# Learning Binder Design Step by Step on a CopY Family Transcriptional Regulator

The target is a CopY family transcriptional regulator from Gammaproteobacteria, and the chain shown may be one domain of it.

Target sequence: MTKADKLSRRERQIMDILYRLEHASVKDVMEAMDDAPSYSSVRTLLGKLVEKGHVGHRESGPKYVYFPLVAREKASRSALGNVVRTFFDDSPYLAVNSLLDMSLDELSDEELDELKSMIQAHRRRKSSGEEA

Starting binder sequence: MSEKEAIVLLAKLAVYGHEQKTGRPMPEEEKRRFLDEVRRRADEHPVLGYLPITEFVEAVAAR

Structures and outcomes alike are computed, not measured: each effect on binding is a call based on how a structure prediction model scored the interface.

## Step 1: L9G + L13I + A14L

The starting design is the first reference, meaning the best design so far. On the binder's helix 1, L9 rests against the target's L99, L13 reaches V83, F88, L99 and M102, and A14 touches V83. What happens when all three side chains change, to glycine, isoleucine and leucine?

Result: The triple mutation is predicted to impair binding severely, so the reference stays as it was. The model gives no reliable placement, and new contacts cannot be listed. A likely reason is size: glycine gives up the greasy side chain that L9 offers L99. The three effects cannot be separated.

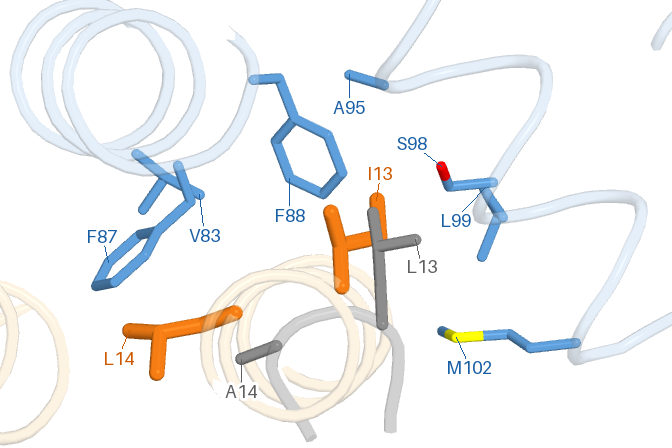
Close-up of L13I and A14L near the target's V83, F88, L99 and M102, with the old side chains gray, the new ones orange and the target's residues blue. Here and below, any dashes link polar atoms that lie close in one sampled model; only those that persist from model to model count as bonds in the text.

## Step 2: L9P + P46E

L9 covers the target's L99 from the middle of helix 1. P46, at the start of helix 3, only grazes the target's R72. How does the binder respond to proline at 9 and glutamate at 46?

Result: This pair is predicted to be deleterious, and the reference is kept. Where the variant would sit remains uncertain. Proline fits poorly inside a helix, which may disturb helix 1, though P46E could share the blame.

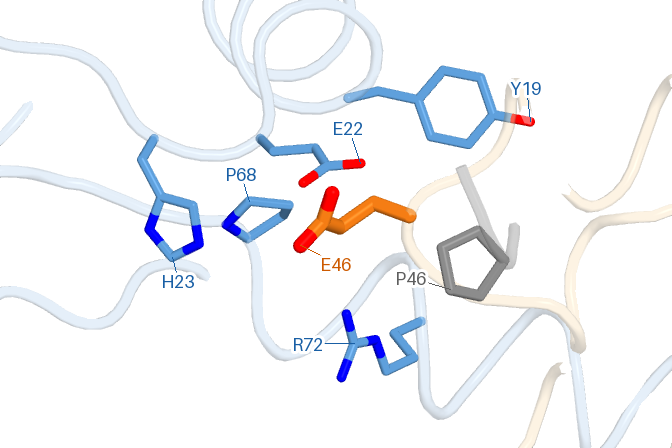
Close-up of P46E, laid onto the earlier design's pose, near the target's Y19 and R72.

## Step 3: L10K + K12R + A14Q

On helix 1, L10 nestles against the target's A79, L80 and V83, K12 brushes M102, and A14 meets V83. Can lysine, arginine and glutamine serve at these positions?

Result: Binding is predicted to suffer badly, and the reference does not change. The prediction is too unsure to show replacement contacts. K12R keeps its positive charge, so the likelier trouble is K10, which brings a charge to a greasy patch. The combination leaves that unproven.

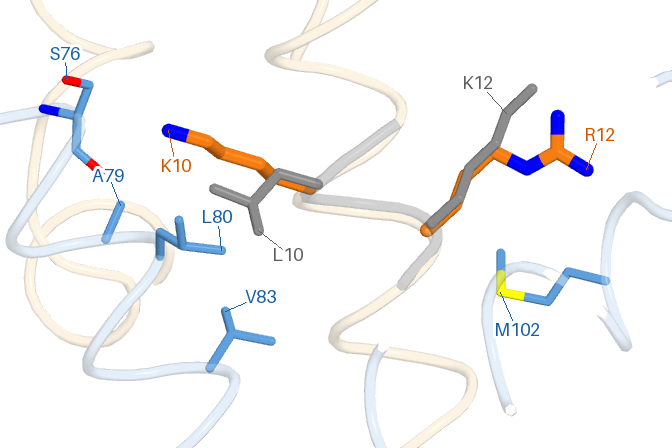
Close-up of L10K and K12R, laid onto the earlier design's pose, near the target's A79, L80, V83 and M102.

## Step 4: L9I + L13Y

L9 touches the target's L99, and L13, one helical turn along, contacts V83, F88, L99 and M102. What if L9 becomes its branched isomer, isoleucine, and L13 gains a tyrosine ring?

Result: The double mutation is predicted to impair binding, so the reference carries on unchanged. Its contacts cannot be read with confidence. Tyrosine is much larger than leucine and may not fit the space L13 occupies, but L9I changed at the same time.

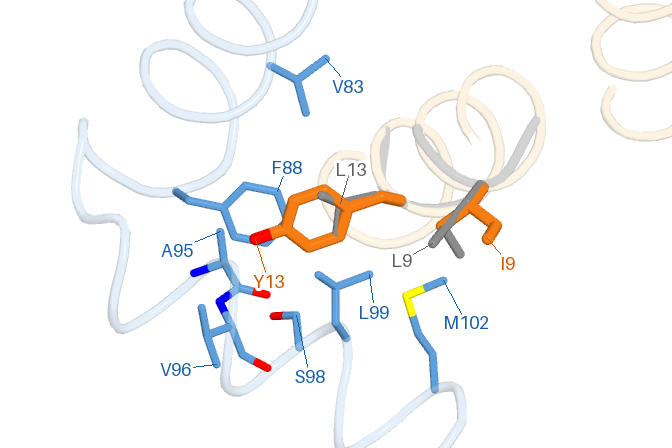
Close-up of L13Y and L9I, laid onto the earlier design's pose, near the target's V83, F88, L99 and M102.

## Step 5: L13V + V47A

L13 sits on helix 1 against the target's V83, F88, L99 and M102. V47, on helix 3, lies against Y19 and R72. Does trimming both side chains, to valine and alanine, help or hurt?

Result: It is predicted to be deleterious, and the reference holds. No dependable arrangement appears for the variant. Both replacements are smaller, so each probably covers less of the target. How much each matters is unknown.

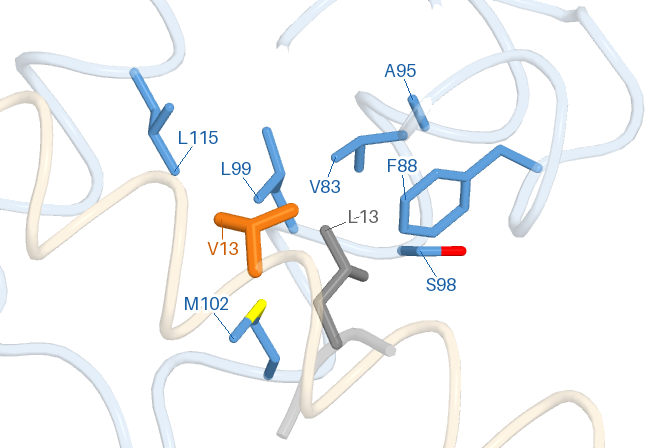
Close-up of L13V near the target's V83, F88, L99 and M102.

## Step 6: V47L + Y50I

On helix 3, V47 meets the target's Y19 and R72, while Y50 lies over A75, S76 and A79. What follows from a longer leucine at 47 and an isoleucine in place of the tyrosine?

Result: Together these mutations are predicted to impair binding, leaving the reference in place. The variant's position is not predicted clearly. Isoleucine lacks tyrosine's broad ring and may cover the A75 to A79 stretch less well, although V47L may contribute too.

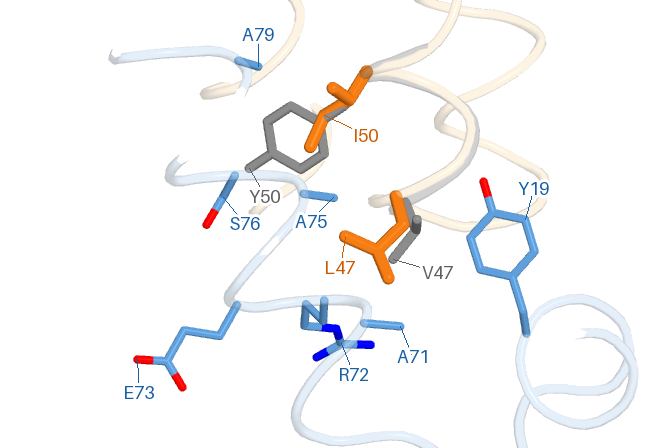
Close-up of V47L and Y50I, laid onto the earlier design's pose, near the target's Y19, R72, A75, S76 and A79.

## Step 7: L13W + A14F

L13 contacts the target's V83, F88, L99 and M102, and its helix 1 neighbor A14 contacts V83. Is there room for two large aromatic rings, tryptophan at 13 and phenylalanine at 14?

Result: The pair is predicted to be strongly deleterious, so the reference remains. The model cannot settle how the variant would dock. Both side chains grow considerably, and crowding is the simplest explanation. Which one crowds more cannot be told.

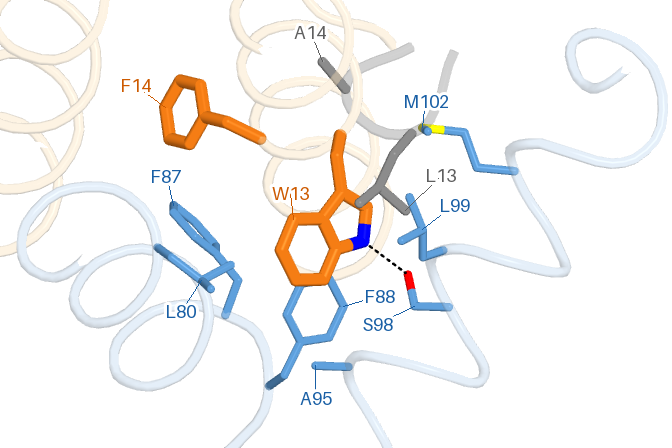
Close-up of L13W and A14F near the target's F87, F88, L99 and M102.

## Step 8: E3P + E44P + V60R

Near the start of helix 1, E3 forms a salt bridge with the target's R72. E44, on helix 2, has no lasting contact, and V60, on helix 3, lies against F87. How does binding change with proline at 3 and 44 and arginine at 60?

Result: Binding is predicted to be impaired, and the reference is retained. No trustworthy contacts replace the old ones. Proline carries no charge, so it cannot keep the salt bridge to R72, a plausible part of the loss among three simultaneous changes.

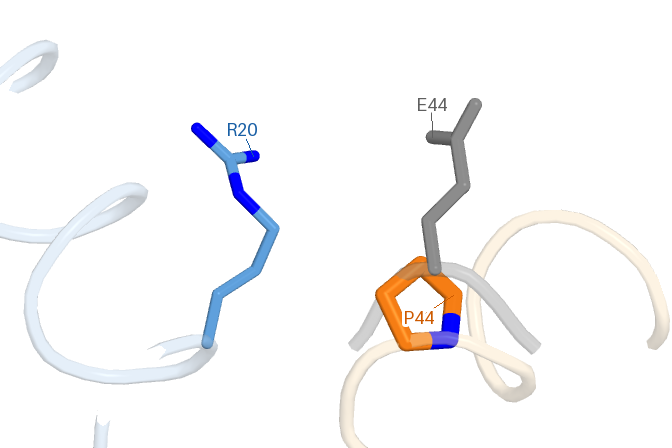
Close-up of E44P near the target's R20.

## Step 9: L10I + K21Y + F56D

L10 contacts the target's A79, L80 and V83. K21, further along helix 1, hydrogen-bonds through its side chain to the backbone of T86 and touches F87, which F56 on helix 3 also meets. What do isoleucine, tyrosine and aspartate do here?

Result: The triple mutation is predicted to be strongly deleterious, and the reference does not move. The new interface is too uncertain to describe. Aspartate replaces an aromatic ring with a negative charge beside F87, a likely source of trouble, but not an isolated one.

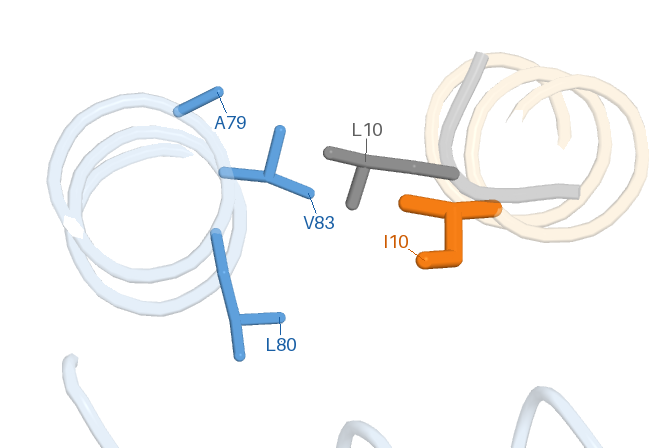
Close-up of L10I, laid onto the earlier design's pose, near the target's A79, L80 and V83.

## Step 10: Y16Q + H18I

Y16, on helix 1, lies against the target's S98 and M102, and H18, near the helix's end, touches F87. Can glutamine and isoleucine take over?

Result: The two mutations are predicted to impair binding, so the reference is not replaced. The prediction does not fix the variant's contacts. Glutamine lacks Y16's aromatic ring and probably covers M102 less well, while the effect of H18I stays unresolved.

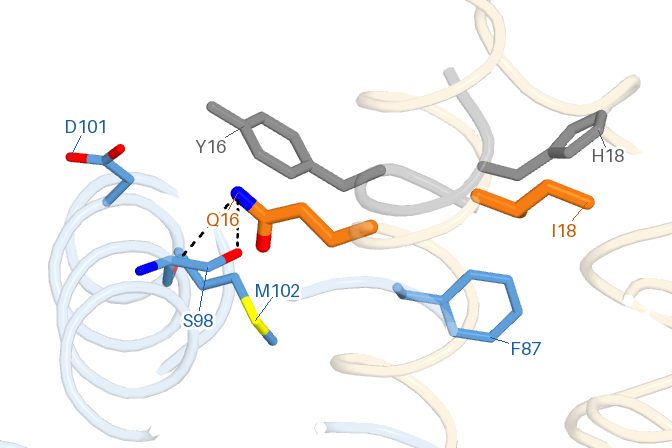
Close-up of Y16Q and H18I near the target's F87, S98 and M102.

## Step 11: H18A + F56W + V57T

H18 and F56 both touch the target's F87. V57, next along helix 3, contacts N82, V83, T86 and F87. What is the effect of alanine at 18, tryptophan at 56 and threonine at 57?

Result: The trio is predicted to improve binding, and all three mutations enter the reference. A18 and W56 still meet F87, and T57 keeps N82, T86 and F87 but drops V83, as does L13. Tryptophan's larger aromatic surface may suit F87, though the gain belongs to the set.

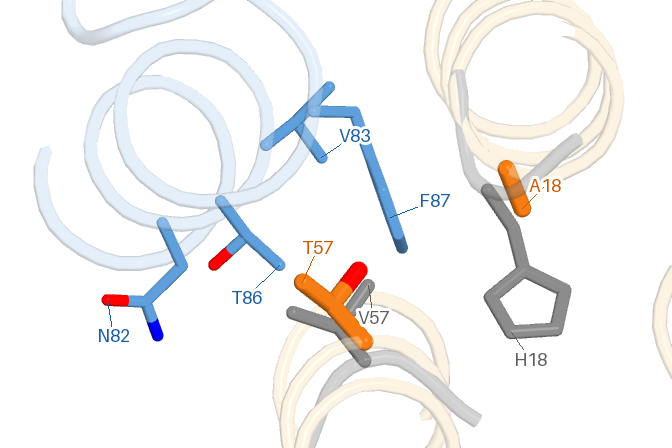
Close-up of V57T and H18A near the target's N82, V83, T86 and F87.

## Step 12: K12E + A14S + T57P

K12 grazes the target's M102, A14 rests on V83, and T57 contacts N82, T86 and F87. What becomes of the interface with glutamate, serine and proline at these places?

Result: Binding is predicted to drop sharply, and the reference is unaltered. The variant's pose is unreliable. Proline within helix 3 may disturb the helix that presents residue 57. Neither K12E nor A14S can be judged separately.

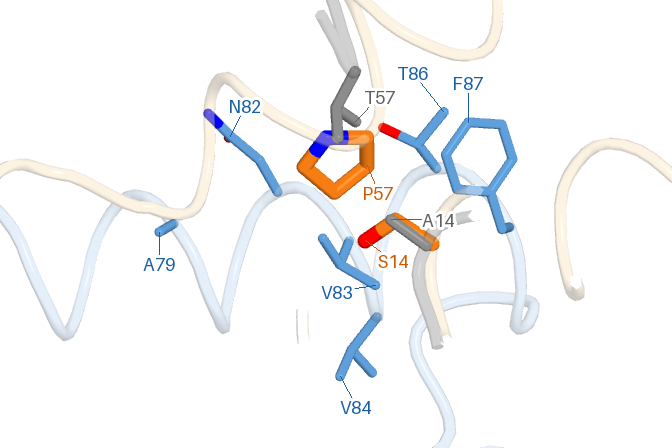
Close-up of T57P and A14S, laid onto the earlier design's pose, near the target's N82, V83, T86 and F87.

## Step 13: Y50F + L51D

Y50 covers the target's A75, S76 and A79, and its helix 3 neighbor L51 touches V70. What happens if Y50 loses only its hydroxyl and L51 becomes aspartate?

Result: The double mutation is predicted to be deleterious, so the reference persists. F50 retains S76 and A79 but not A75, and D51 has no steady contact. Nearby, E44 leaves the target's K6, and H45 swaps D16 and Y19 for F67. A charged aspartate is a poor substitute for leucine against V70, which may explain part of the result.

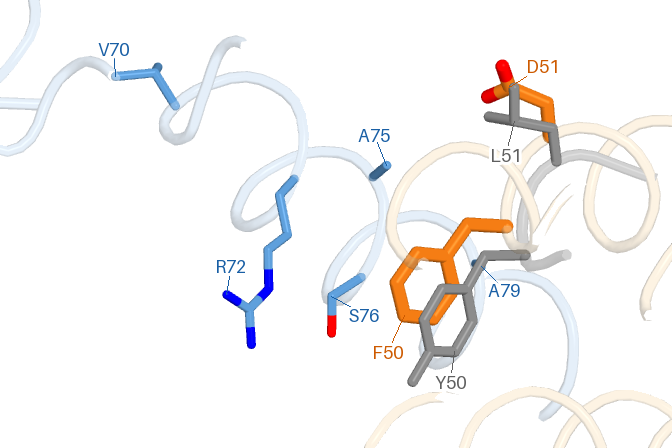
Close-up of Y50F and L51D near the target's V70, A75, S76 and A79.

## Step 14: E44I + P52A

E44, on helix 2, lies against the target's K6. P52, on helix 3, has no steady contact. How does the binder fare with isoleucine at 44 and alanine at 52?

Result: The pair is predicted to be beneficial, and both mutations join the reference. I44 now rests on the target's R20, while A52 still touches nothing steadily. The binder's R41 gains a salt bridge with D16, despite sitting near the like-charged R12, and H45 loses its hydrogen bond to D16. The new opposite-charge pairing may help, but neither mutation can claim the credit.

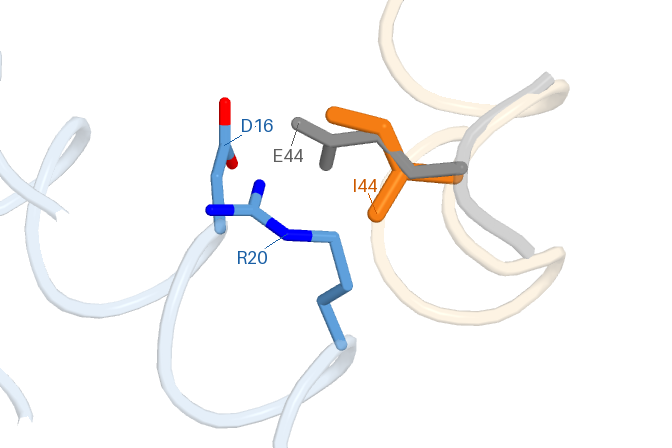
Close-up of E44I near the target's D16 and R20, with the old binder laid onto the new pose.

## Step 15: E3F + V47F

E3 holds its salt bridge with the target's R72, and V47 contacts Y19, R72 and A75. What do two phenylalanines do in their place?

Result: They are predicted to impair binding severely, and the reference stands. F47 keeps its old contacts and adds V70 and A71, yet F3 has no steady contact. Losing the charge that pairs with R72 is a likely cost, and the wider reach of F47 does not make up for it.

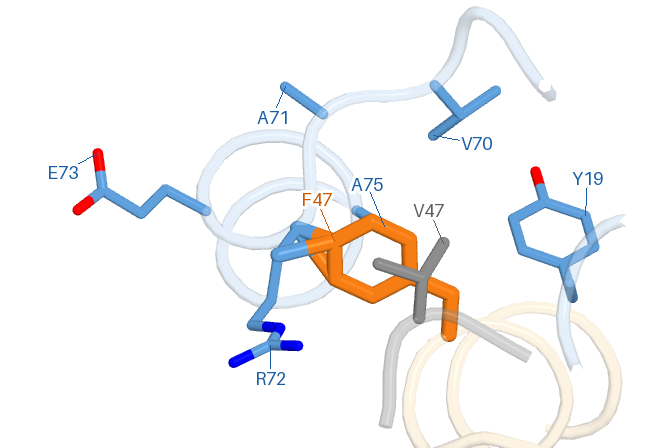
Close-up of V47F near the target's Y19, V70, A71, R72 and A75.

## Step 16: L51M + A61G

L51 now only brushes the target's Y19, and A61, late in helix 3, grazes T86. What changes with methionine at 51 and glycine at 61?

Result: The two mutations are predicted to improve binding, and both are carried forward in the reference. M51 lightly touches L7, Y19 and H54, G61 skims T86 and F87, and T57 regains V83. Methionine's longer, flexible chain may reach more of the target, but such light contacts do not fully explain the gain.

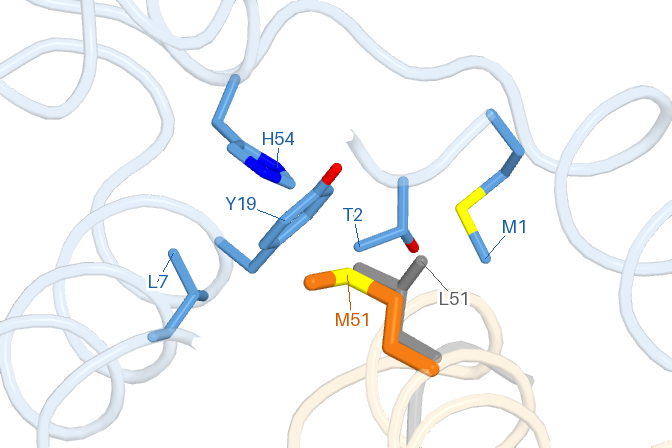
Close-up of L51M near the target's L7, Y19 and H54.

## Step 17: R41Y + T57D + E58Y

R41 pairs with the target's D16. T57 contacts N82, V83, T86 and F87, and E58 hydrogen-bonds to N82. Do tyrosine, aspartate and tyrosine suit these sites?

Result: The triple mutation is predicted to be strongly deleterious, so the reference is untouched. Y41 meets R12 instead of pairing with D16, D57 trades all four contacts for a salt bridge with K6, and Y58 finds no steady partner. E55 gains K6, but R40 loses its salt bridge with D16 and I44 leaves R20. The one new charge pair probably cannot repay so many lost contacts.

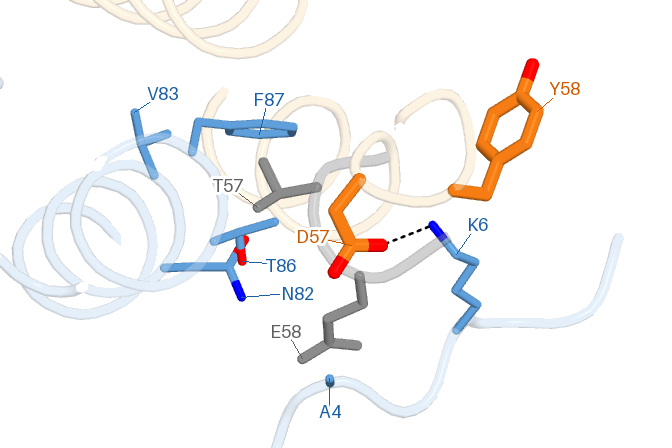
Close-up of T57D and E58Y near the target's K6, N82, V83, T86 and F87.

## Step 18: L10M + L13Q

L10 contacts the target's A79, L80 and V83, while L13 now meets F88 and L99. Can methionine and the polar glutamine stand in for these leucines?

Result: The pair is predicted to be neutral, and the reference is not updated. M10 loses V83. Q13 keeps F88 and L99, adds M102, and hydrogen-bonds through its side chain to S98 and to the backbone of A95. Y16 also gains F88 and a hydrogen bond to D101. Glutamine is close to leucine in size, and its new polar contacts may offset what is lost.

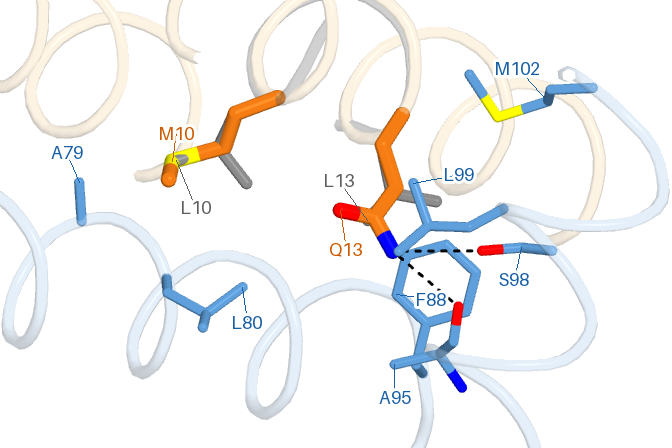
Close-up of L13Q and L10M near the target's A79, L80, F88, A95, S98 and L99.

## Step 19: L10A + L13V

L10 covers the target's A79, L80 and V83, and L13 covers F88 and L99. What if both shrink, to alanine and valine?

Result: Binding is predicted to be impaired, and the reference keeps its place. A10 has no steady contact, whereas V13 holds F88 and L99. L9 gains L107 and I53 gains A79, but A14 loses F87 and P46 loses R72. Alanine is probably too short to fill the space L10 occupied.

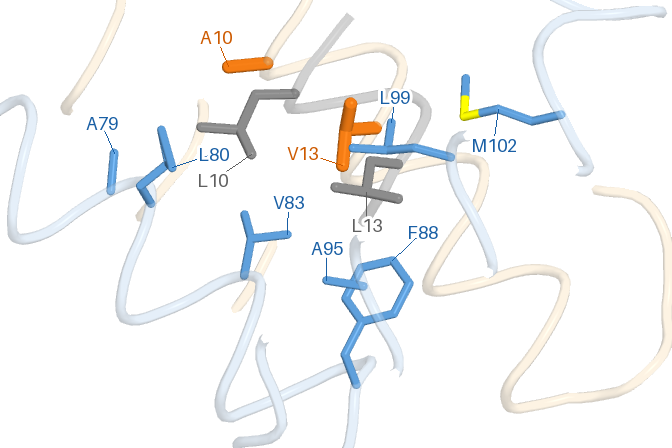
Close-up of L13V and L10A near the target's A79, L80, V83, F88 and L99.

## The best design

The overall best is the reference from step 16. It combines H18A, F56W, V57T, E44I, P52A, L51M and A61G, and is predicted to bind far better than the starting design.

Final binder sequence: MSEKEAIVLLAKLAVYGAEQKTGRPMPEEEKRRFLDEVRRRADIHPVLGYMAITEWTEAVGAR

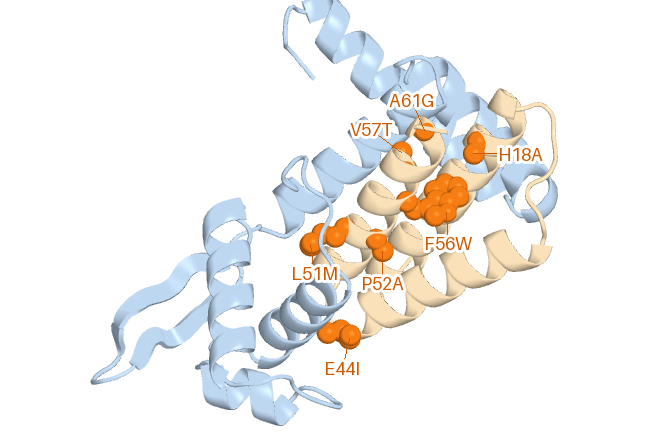
The whole final complex, with the target pale blue, the binder pale orange and the side chains that differ from the start shown as orange spheres.

## What this target wants from a binder

The predictions favor a greasy face on helix 1. L9 and L10 meet the target's L99 and its A79, L80 and V83; position 10 seems to want a long, uncharged side chain, since methionine is tolerated alongside L13Q. Position 13 favors a leucine-sized side chain, and glutamine can serve there, whereas valine, tyrosine and tryptophan appear only in weaker combinations. A14 is best left alone, as every replacement tried came in a losing set. Y16 and K21 are also worth keeping, on thinner evidence.

Around the target's F87, the predictions favor tryptophan at 56 and threonine at 57, with alanine acceptable at 18. Proline or aspartate at 57 is best avoided, as is aspartate at 56. Elsewhere on helix 3, V47 and Y50 look well matched to their sites, and position 51 favors methionine over aspartate.

Charge helps where it finds a partner: E3 with the target's R72, and R40 and R41 with D16. At 44, isoleucine beside R20 is favored over proline. Because the mutations were always made in groups, these remain lessons about combinations, to be held with matching caution.